Target, the Helitron helicase-like domain-containing protein from Araneus ventricosus: MAILRKLGKPDLFLTFICNPSWSEILNCMEGVQRPEDRPDIIIHVFNMKLKELLEDICKHGIFGTVLAYIYVIEFQKRGLPHAHILLTLDSESKKFVQKIILTSL

Starting minibinder: QRVILGYTTDEELEEEMKKEEKEADENGGPVIYLFVIFDEDDTPEERKEKIERGKIAKPALTAWLNEQQKRAQ

Predicted starting complex, target first:
């Protein structure tokens, strides 16, 4: 709602959801700890991965040129974070993003 | 699947977000939901271009997730 009005006319909406079974989280567990026992590790790893995702979208152009983006982080009932990301893509790159993305993969 | 592609509008987006949260809570869910957003002012050609962008964006995100997993090993 408010996030949509702030960005204007977005093209893509992504929800990036924390997976508590990520190896980066599990590798930090000690003894019999479970991810739900360590929200500090969950939040840290999630923020790290979110930053990498946003950098790849914006710097490496996996969708083409991004004109603007905004995100918010929210927490589910189980305390797991997720990010809601809205993106506006450059209108000129929209016609050629297919070729650029396929070539980079 | 770790990336779910969908299509929505500004008006329906909040309802889609609620479904994502409920589905993720119940089933462990996918890692990324990706929605292409249609605008009421889109021409038929613009809608077709948005649909094609979604078809390209999903495998790009899947490749990104796979690369992240390899780097974590």
């Amino acid at each position: 709602m408010a996030i949509l009005r702030k960005l204007g006319k977005p093209d893509l909406f992504l929800t990036f959801i924390c997976n508590p079974s990520w190896s980066e989280i599990l590798n930090c567990m000690e003894g019999v700890q479970r991810p739900e026992d360590r929200p500090d590790i969950i939040i840290h790893v999630f923020n790290m991965k979110l930053k990498e995702l946003l950098e790849d979208i914006c710097k490496h152009g996996i969708f083409g040129t991004v004109l603007a983006y905004i995100y918010v982080i929210e927490f589910q009932k189980r305390g797991l974070p997720h990010a809601h990301i809205l993106l506006t893509l450059d209108s000129e790159s929209k016609k050629f993003v297919q070729k650029i993305i396929l070539t980079s993969l | 699947q770790r990336v779910i592609l969908g299509y929505t509008t500004d008006e329906e987006l909040e309802e889609e977000m609620k479904k994502e949260e409920k589905e993720a809570d119940e089933n462990g869910g996918p890692v990324i939901y990706l929605f292409v957003i249609f605008d009421e002012d889109d021409t038929p050609e613009e809608r077709k271009e948005k649909i094609e962008r979604g078809k390209i964006a999903k495998p790009a995100l899947t490749a990104w997730l796979n690369e992240q997993q390899k780097r974590a090993q």

All structures and binding effects were predicted computationally, and none was measured.

## Mutant 1

Val31His with Ala72Arg underperformed the starting design in silico. Binder loop residue 31 kept its backbone hydrogen bond to target Ile17 but traded packing on Phe16 for contact with Asn19. Binder Gln68 lost its hydrogen bond to target Glu52, while position 72 stayed peripheral.

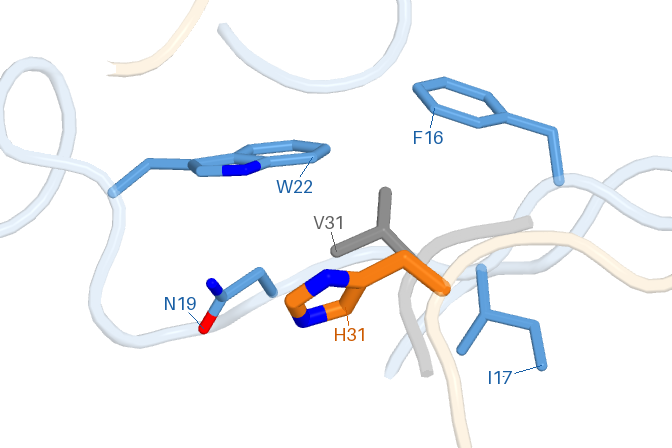
Val31His (old side chain gray, new orange) beside target Phe16, Ile17 and Asn19 (blue). In every panel, a dashed line is a polar contact in that particular model; a bond that most other predictions lack is treated as absent in the text.

## Mutant 2

Predicted affinity was far lower with Glu14Lys, Ile32Val and Glu49Ala. Binder Ile32 had rested on target Phe16, and both glutamates had been marginal. The complex could not be modelled reliably, leaving the cause unresolved.

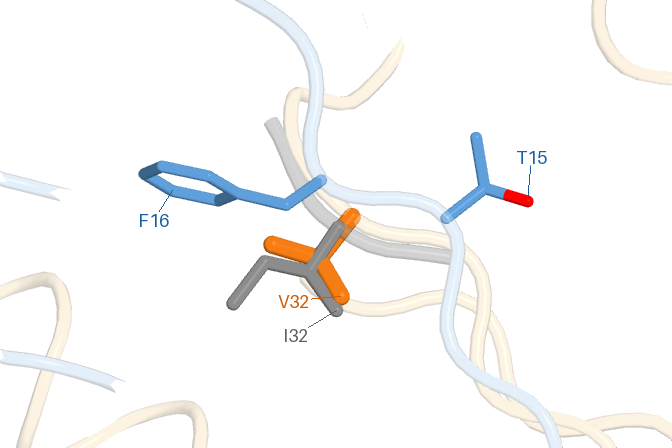
Ile32Val near target Thr15 and Phe16.

## Mutant 3

Glu21Asn, Arg53Asp and Ala72Val were predicted to destabilize the complex. In binder helix 2, Asp53 formed a salt bridge with target Lys94 but lost arginine's packing on Leu89 and Lys94. That loss may have outweighed new contacts from binder Asn21 to target Glu74 and His84, and from binder Val72 to target Ser23 and Glu24.

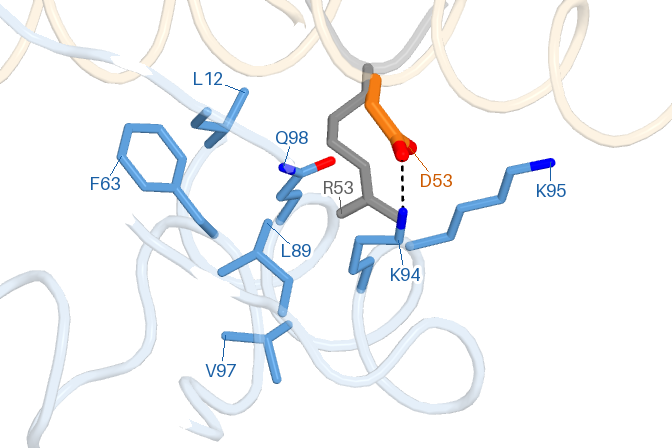
Arg53Asp near target Leu89 and Lys94.

## Mutant 4

Glu21Gln with Glu49Thr lowered predicted affinity. In binder helix 1, residue 21 lost its hydrogen bond to target His82. Binder Thr49 met target Lys94 while binder Arg53 disengaged from it, apparently a poor exchange.

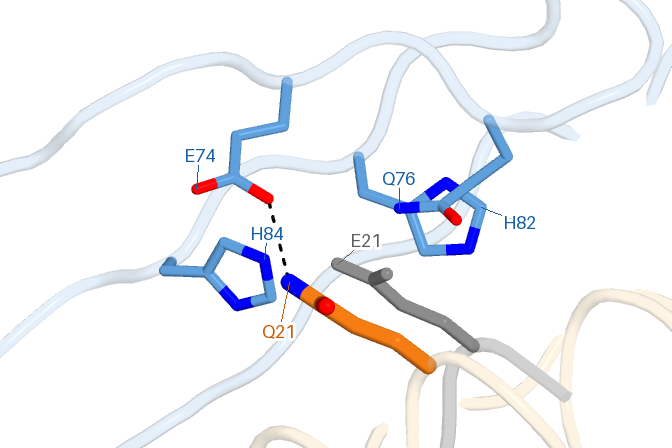
Glu21Gln near target Glu74, Gln76 and His82.

## Mutant 5

Glu21Asp, Phe35Asn and Val36Pro greatly underperformed in silico, yielding no reliable complex. Binder residues 35 and 37 had paired their backbones with target Phe13 and Asp11. A proline between them could have distorted the strand, although its effect was not isolated.

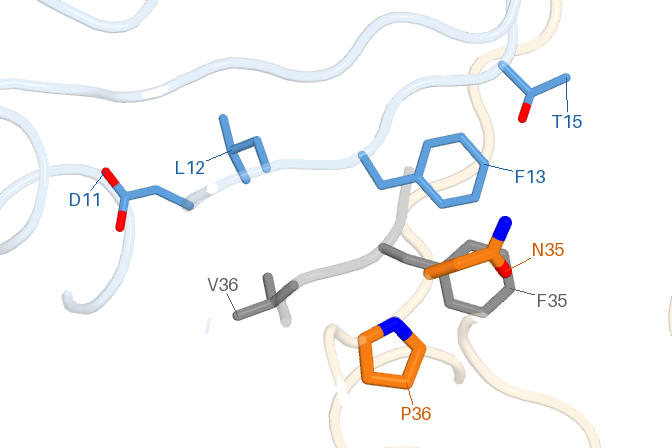
Phe35Asn and Val36Pro opposite target Asp11, Leu12 and Phe13.

## Mutant 6

Strong destabilization was predicted for Met17Lys, Asp25Glu and Ile56Val. The binder shifted, with residue 17 leaving target Phe13 and His84 and residue 56 leaving target Ile101; position 25 had been marginal. Charge at one nonpolar contact and a shorter side chain at another plausibly contributed.

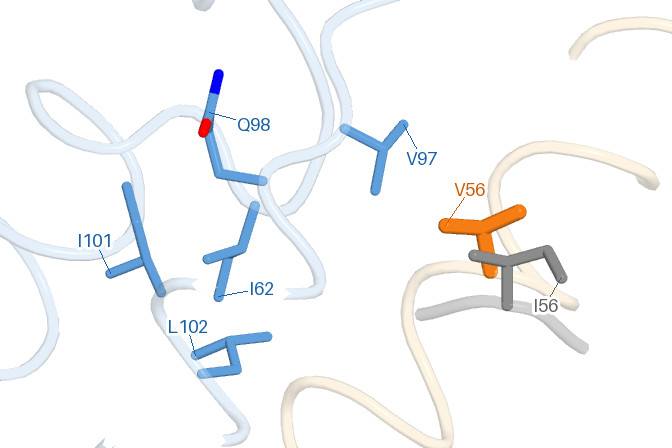
Ile56Val near target Val97 and Ile101.

## Mutant 7

Val31Ser with Arg53Phe outperformed the starting design in silico and became the current lead. Binder Phe53 still packed against target Leu89 and Lys94 and also reached Leu12, Phe63 and Val97, suggesting that this largely hydrophobic pocket suited a phenyl ring. Binder Ser31 preserved the backbone bond to target Ile17.

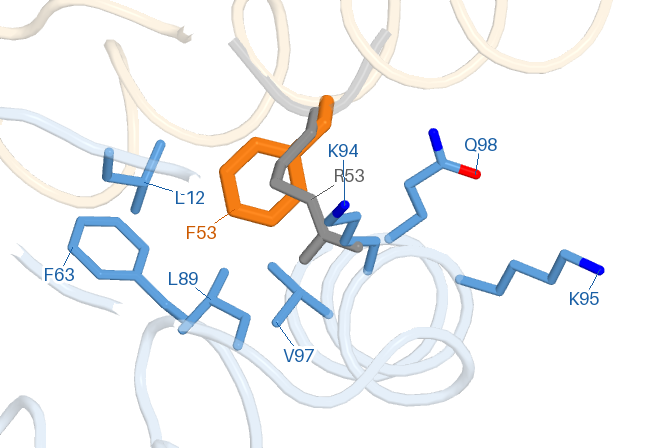
Arg53Phe among target Leu12, Phe63, Leu89, Lys94 and Val97.

## Mutant 8

Predicted affinity was higher with Asp10Glu, Lys22Glu and Ala60Ile, and all were carried forward. In binder helix 2, Ile60 reached target Ile62, Phe63 and Ile101, probably covering nonpolar surface that alanine had left open. Binder Glu10 settled against target Pro10, while Glu22 made no lasting contact.

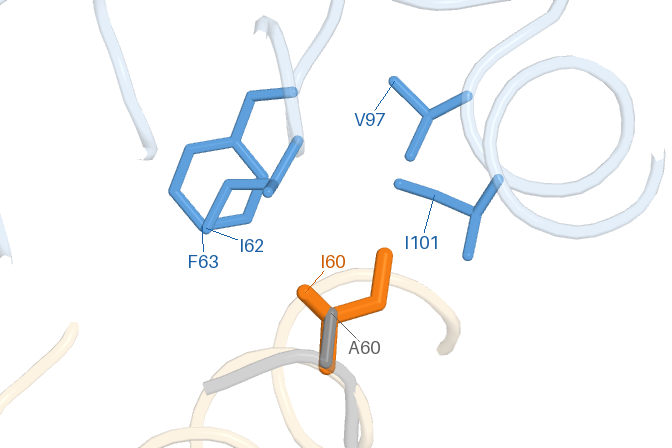
Ala60Ile near target Ile62, Phe63 and Ile101.

## Mutant 9

Ile32Met with Tyr33Phe roughly matched the current lead in silico and was not retained. Binder Met32 added target Leu14 and Leu53 to its Phe16 contact, perhaps offset by binder Leu61 leaving target Leu14. Binder Phe33 kept tyrosine's contacts, suggesting that the hydroxyl was dispensable.

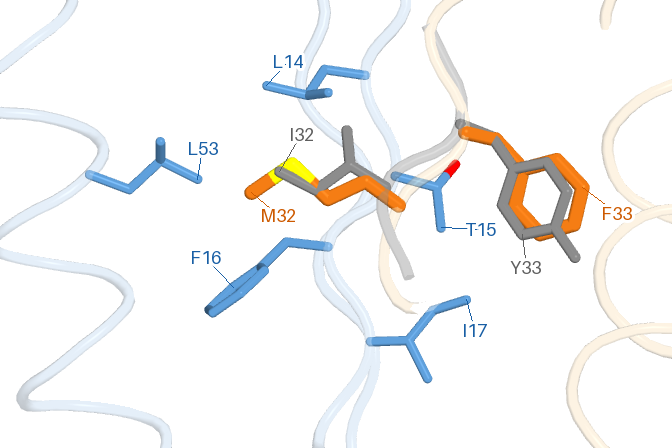
Tyr33Phe and Ile32Met near target Leu14, Thr15, Phe16 and Ile17.

## Mutant 10

Met17Val, Gly28Arg and Leu34Phe reduced predicted affinity. Binder Val17 kept target Phe13 but no longer reached Met1 or His84. This may have outweighed the new packing of binder Phe34 on target Leu12 and Phe63. Binder loop residue 28 stayed disengaged.

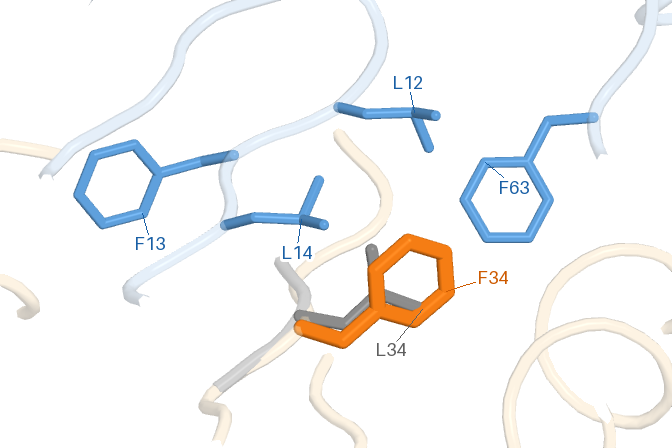
Leu34Phe near target Leu12, Leu14 and Phe63.

## Mutant 11

Ile32Val, Tyr33Glu and Phe53Trp underperformed the current lead in silico. Binder Val32 still met target Phe16, but binder Glu33 lost packing on target Thr15, and binder Trp53 lost target Val97. Removing the strand's ring or enlarging the pocket's ring could each have worsened the fit.

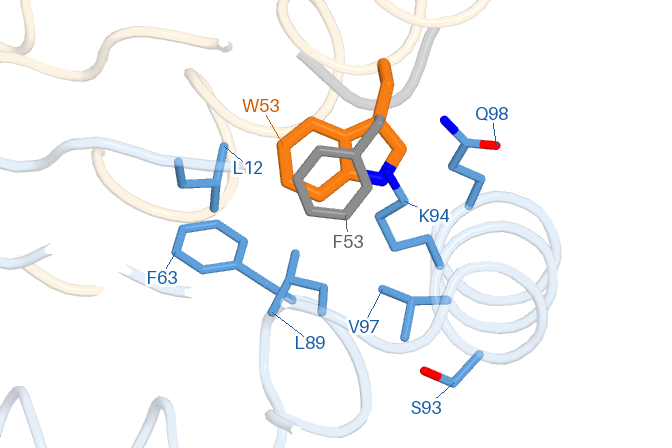
Phe53Trp among target Leu12, Phe63, Leu89 and Val97.

## Mutant 12

Predicted affinity fell sharply with Tyr33Phe, Glu49Gly and Phe53Ala. Binder Ala53 vacated the target pocket around Leu12, Phe63 and Leu89, the likeliest cause, since Tyr33Phe had appeared tolerated earlier. Binder Gly49 also lost target Lys95 and may have loosened helix 2.

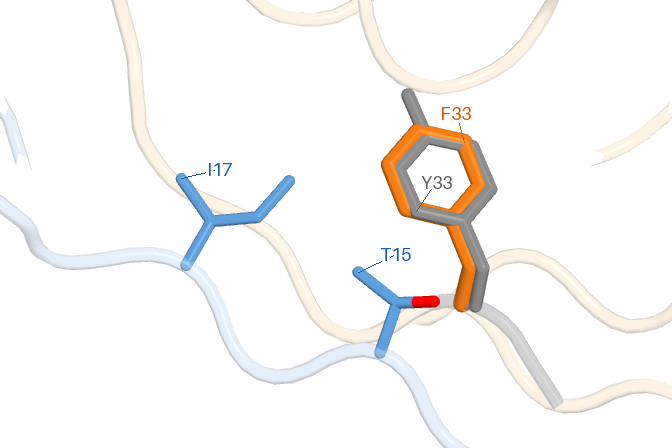
Tyr33Phe beside target Thr15 and Ile17.

## Mutant 13

Glu21Asn with Ile37Tyr was predicted to destabilize the complex. Binder Tyr37 kept its backbone bond to target Asp11 but lost Leu12, suggesting that the bulky ring fitted poorly. Hydrogen bonds from binder Asn21 to target Gln76 and His82 did not compensate.

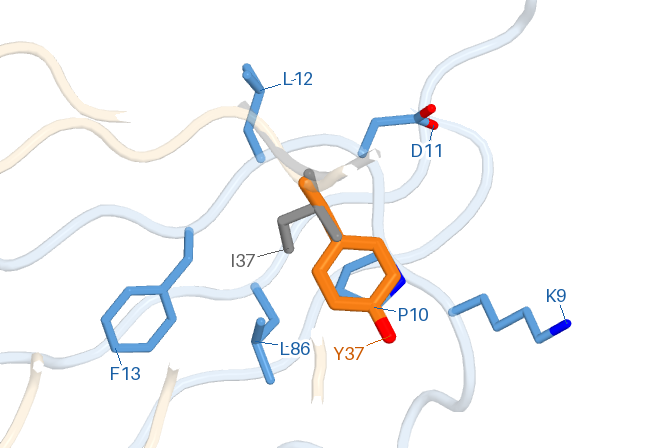
Ile37Tyr near target Pro10, Asp11 and Leu12.

## Mutant 14

With Met17Glu, Pro30Ile and Ala57Gln, predicted affinity was lower. Binder Glu17 hydrogen-bonded to target His84 but lost Met1 and Phe13 and approached Glu74, probably exchanging nonpolar packing for charge repulsion. Binder positions 30 and 57 kept their previous contacts.

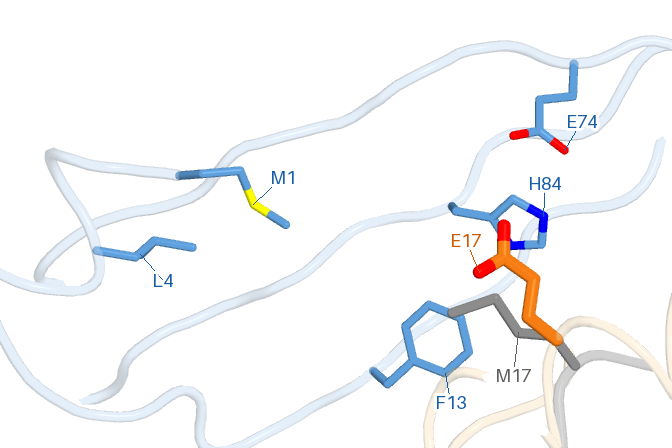
Met17Glu near target Met1, Phe13, Glu74 and His84.

## Mutant 15

Glu21Asp, Phe35His and Ala57Val were predicted to stabilize the complex and entered the current lead. Binder Asp21 remained near target Glu74 but hydrogen-bonded to His82 and His84 and packed against Gln76, so the shorter acid may have been better placed. Binder His35 kept backbone pairing with target Phe13 without packing on it, and binder Val57 maintained contact with target Phe63. No mutation's share was isolated.

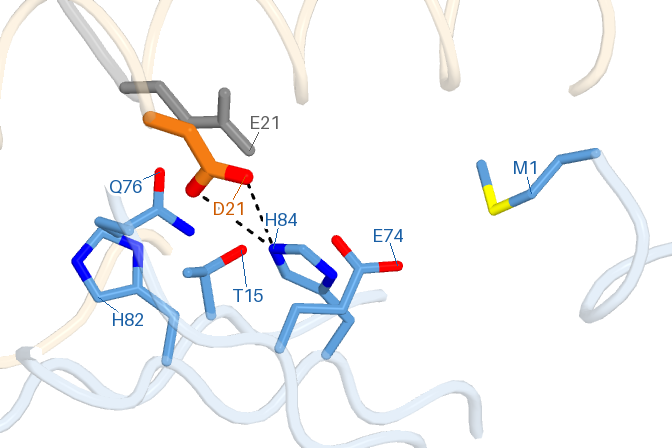
Glu21Asp near target Glu74, Gln76, His82 and His84.

## Mutant 16

Glu14Tyr, Ala24Gly and Ile37Val underperformed in silico. Binder Tyr14 lost glutamate's hydrogen bond to the backbone of target Met1, whereas binder Val37 preserved isoleucine's contacts. The missing bond, or glycine's flexibility within helix 1, may have been responsible.

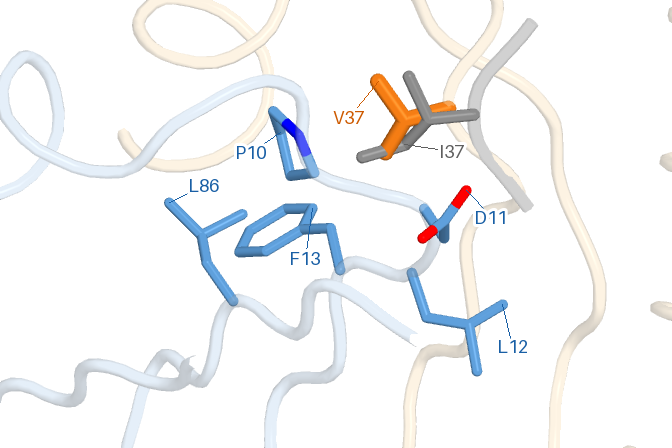
Ile37Val near target Pro10, Asp11 and Leu12.

## Mutant 17

Glu10Asp, Glu14Met and Glu49Leu gave much lower predicted affinity. Binder residue 10 largely withdrew from target Pro10, and binder residues 14 and 17 left target Met1, suggesting a less firmly anchored helix 1. Binder Leu49 touched target Gln98, but the backbone hydrogen bond to it disappeared.

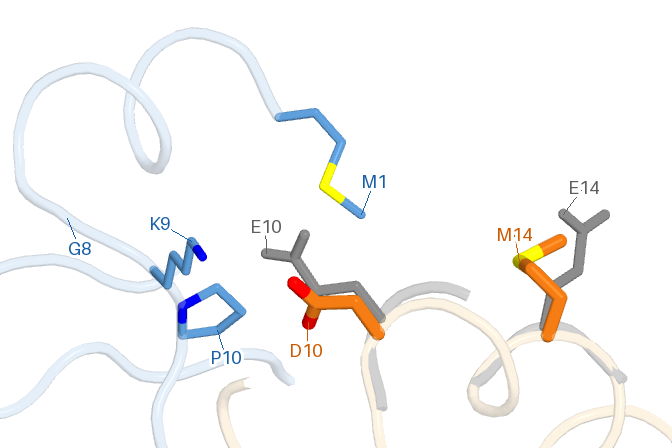
Glu10Asp and Glu14Met near target Met1, Lys9 and Pro10.

## Mutant 18

Glu10Asn, Leu34Ile and Leu61Ala left predicted affinity essentially unchanged and were not adopted. Binder Asn10 and Ile34 kept contact with target Pro10 and Leu14, respectively. Binder Ala61 gave up packing on target Leu14 and Phe63; the contacts did not clearly explain why this was tolerated.

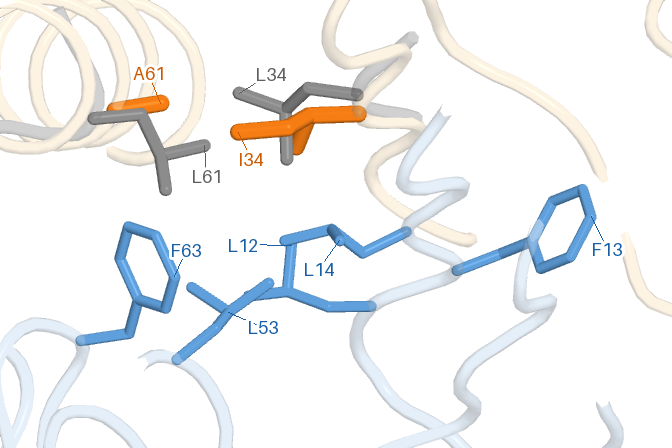
Leu34Ile and Leu61Ala near target Leu14 and Phe63.

## Mutant 19

Destabilization was predicted for Glu20Asn, Val57Arg and Ala72Met. Binder Asn20 hydrogen-bonded to target Thr15, and binder residue 72 moved from target Glu24 to Ser23. Binder Arg57 bonded to the backbone of target Ile62, but binder Ile60 lost target Phe63, suggesting that the long charged side chain disturbed nonpolar packing.

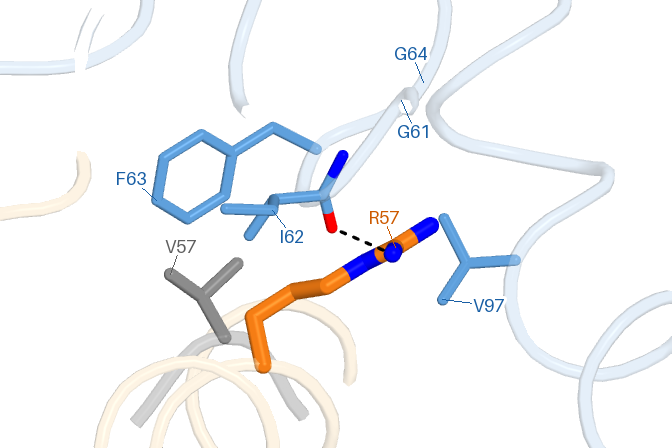
Val57Arg near target Ile62 and Phe63.

## Final design

Mutant 15 was best overall and far outperformed the starting design in silico. It carried Asp10Glu, Glu21Asp, Lys22Glu, Val31Ser, Phe35His, Arg53Phe, Ala57Val and Ala60Ile, and its interface was modelled with confidence.

Final sequence: QRVILGYTTEEELEEEMKKEDEEADENGGPSIYLHVIFDEDDTPEERKEKIEFGKIVKPILTAWLNEQQKRAQ

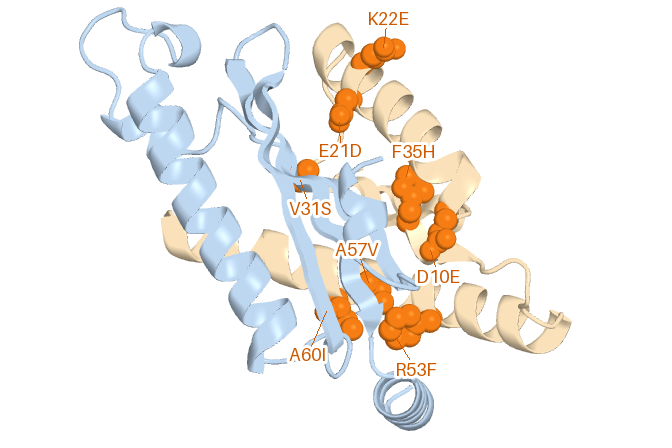
The final complex, with the target pale blue, the binder pale orange and mutated side chains as orange spheres.

The predictions favored a binder strand pairing through residues 31, 33, 35 and 37 with target Ile17, Thr15, Phe13 and Asp11, with an aromatic ring at 33 and a branched aliphatic side chain at 37. In binder helix 2, they favored Phe53 in the hydrophobic pocket and aliphatic residues at 56, 57 and 60 over target Ile62, Phe63 and Ile101. Binder Trp64 lay against target Phe16 and Leu53 but was never varied. In helix 1, the preferred set was Glu10 and Glu14 toward target Pro10 and Met1, a long nonpolar Met17 on target Phe13, and Asp21 beside target His82 and His84.

The predictions disfavored charged or shorter residues at binder position 17, alanine, aspartate or tryptophan at 53, long polar side chains at 57, tyrosine at 37 and proline within the strand. Because mutations always came in combination, these preferences remained inferences.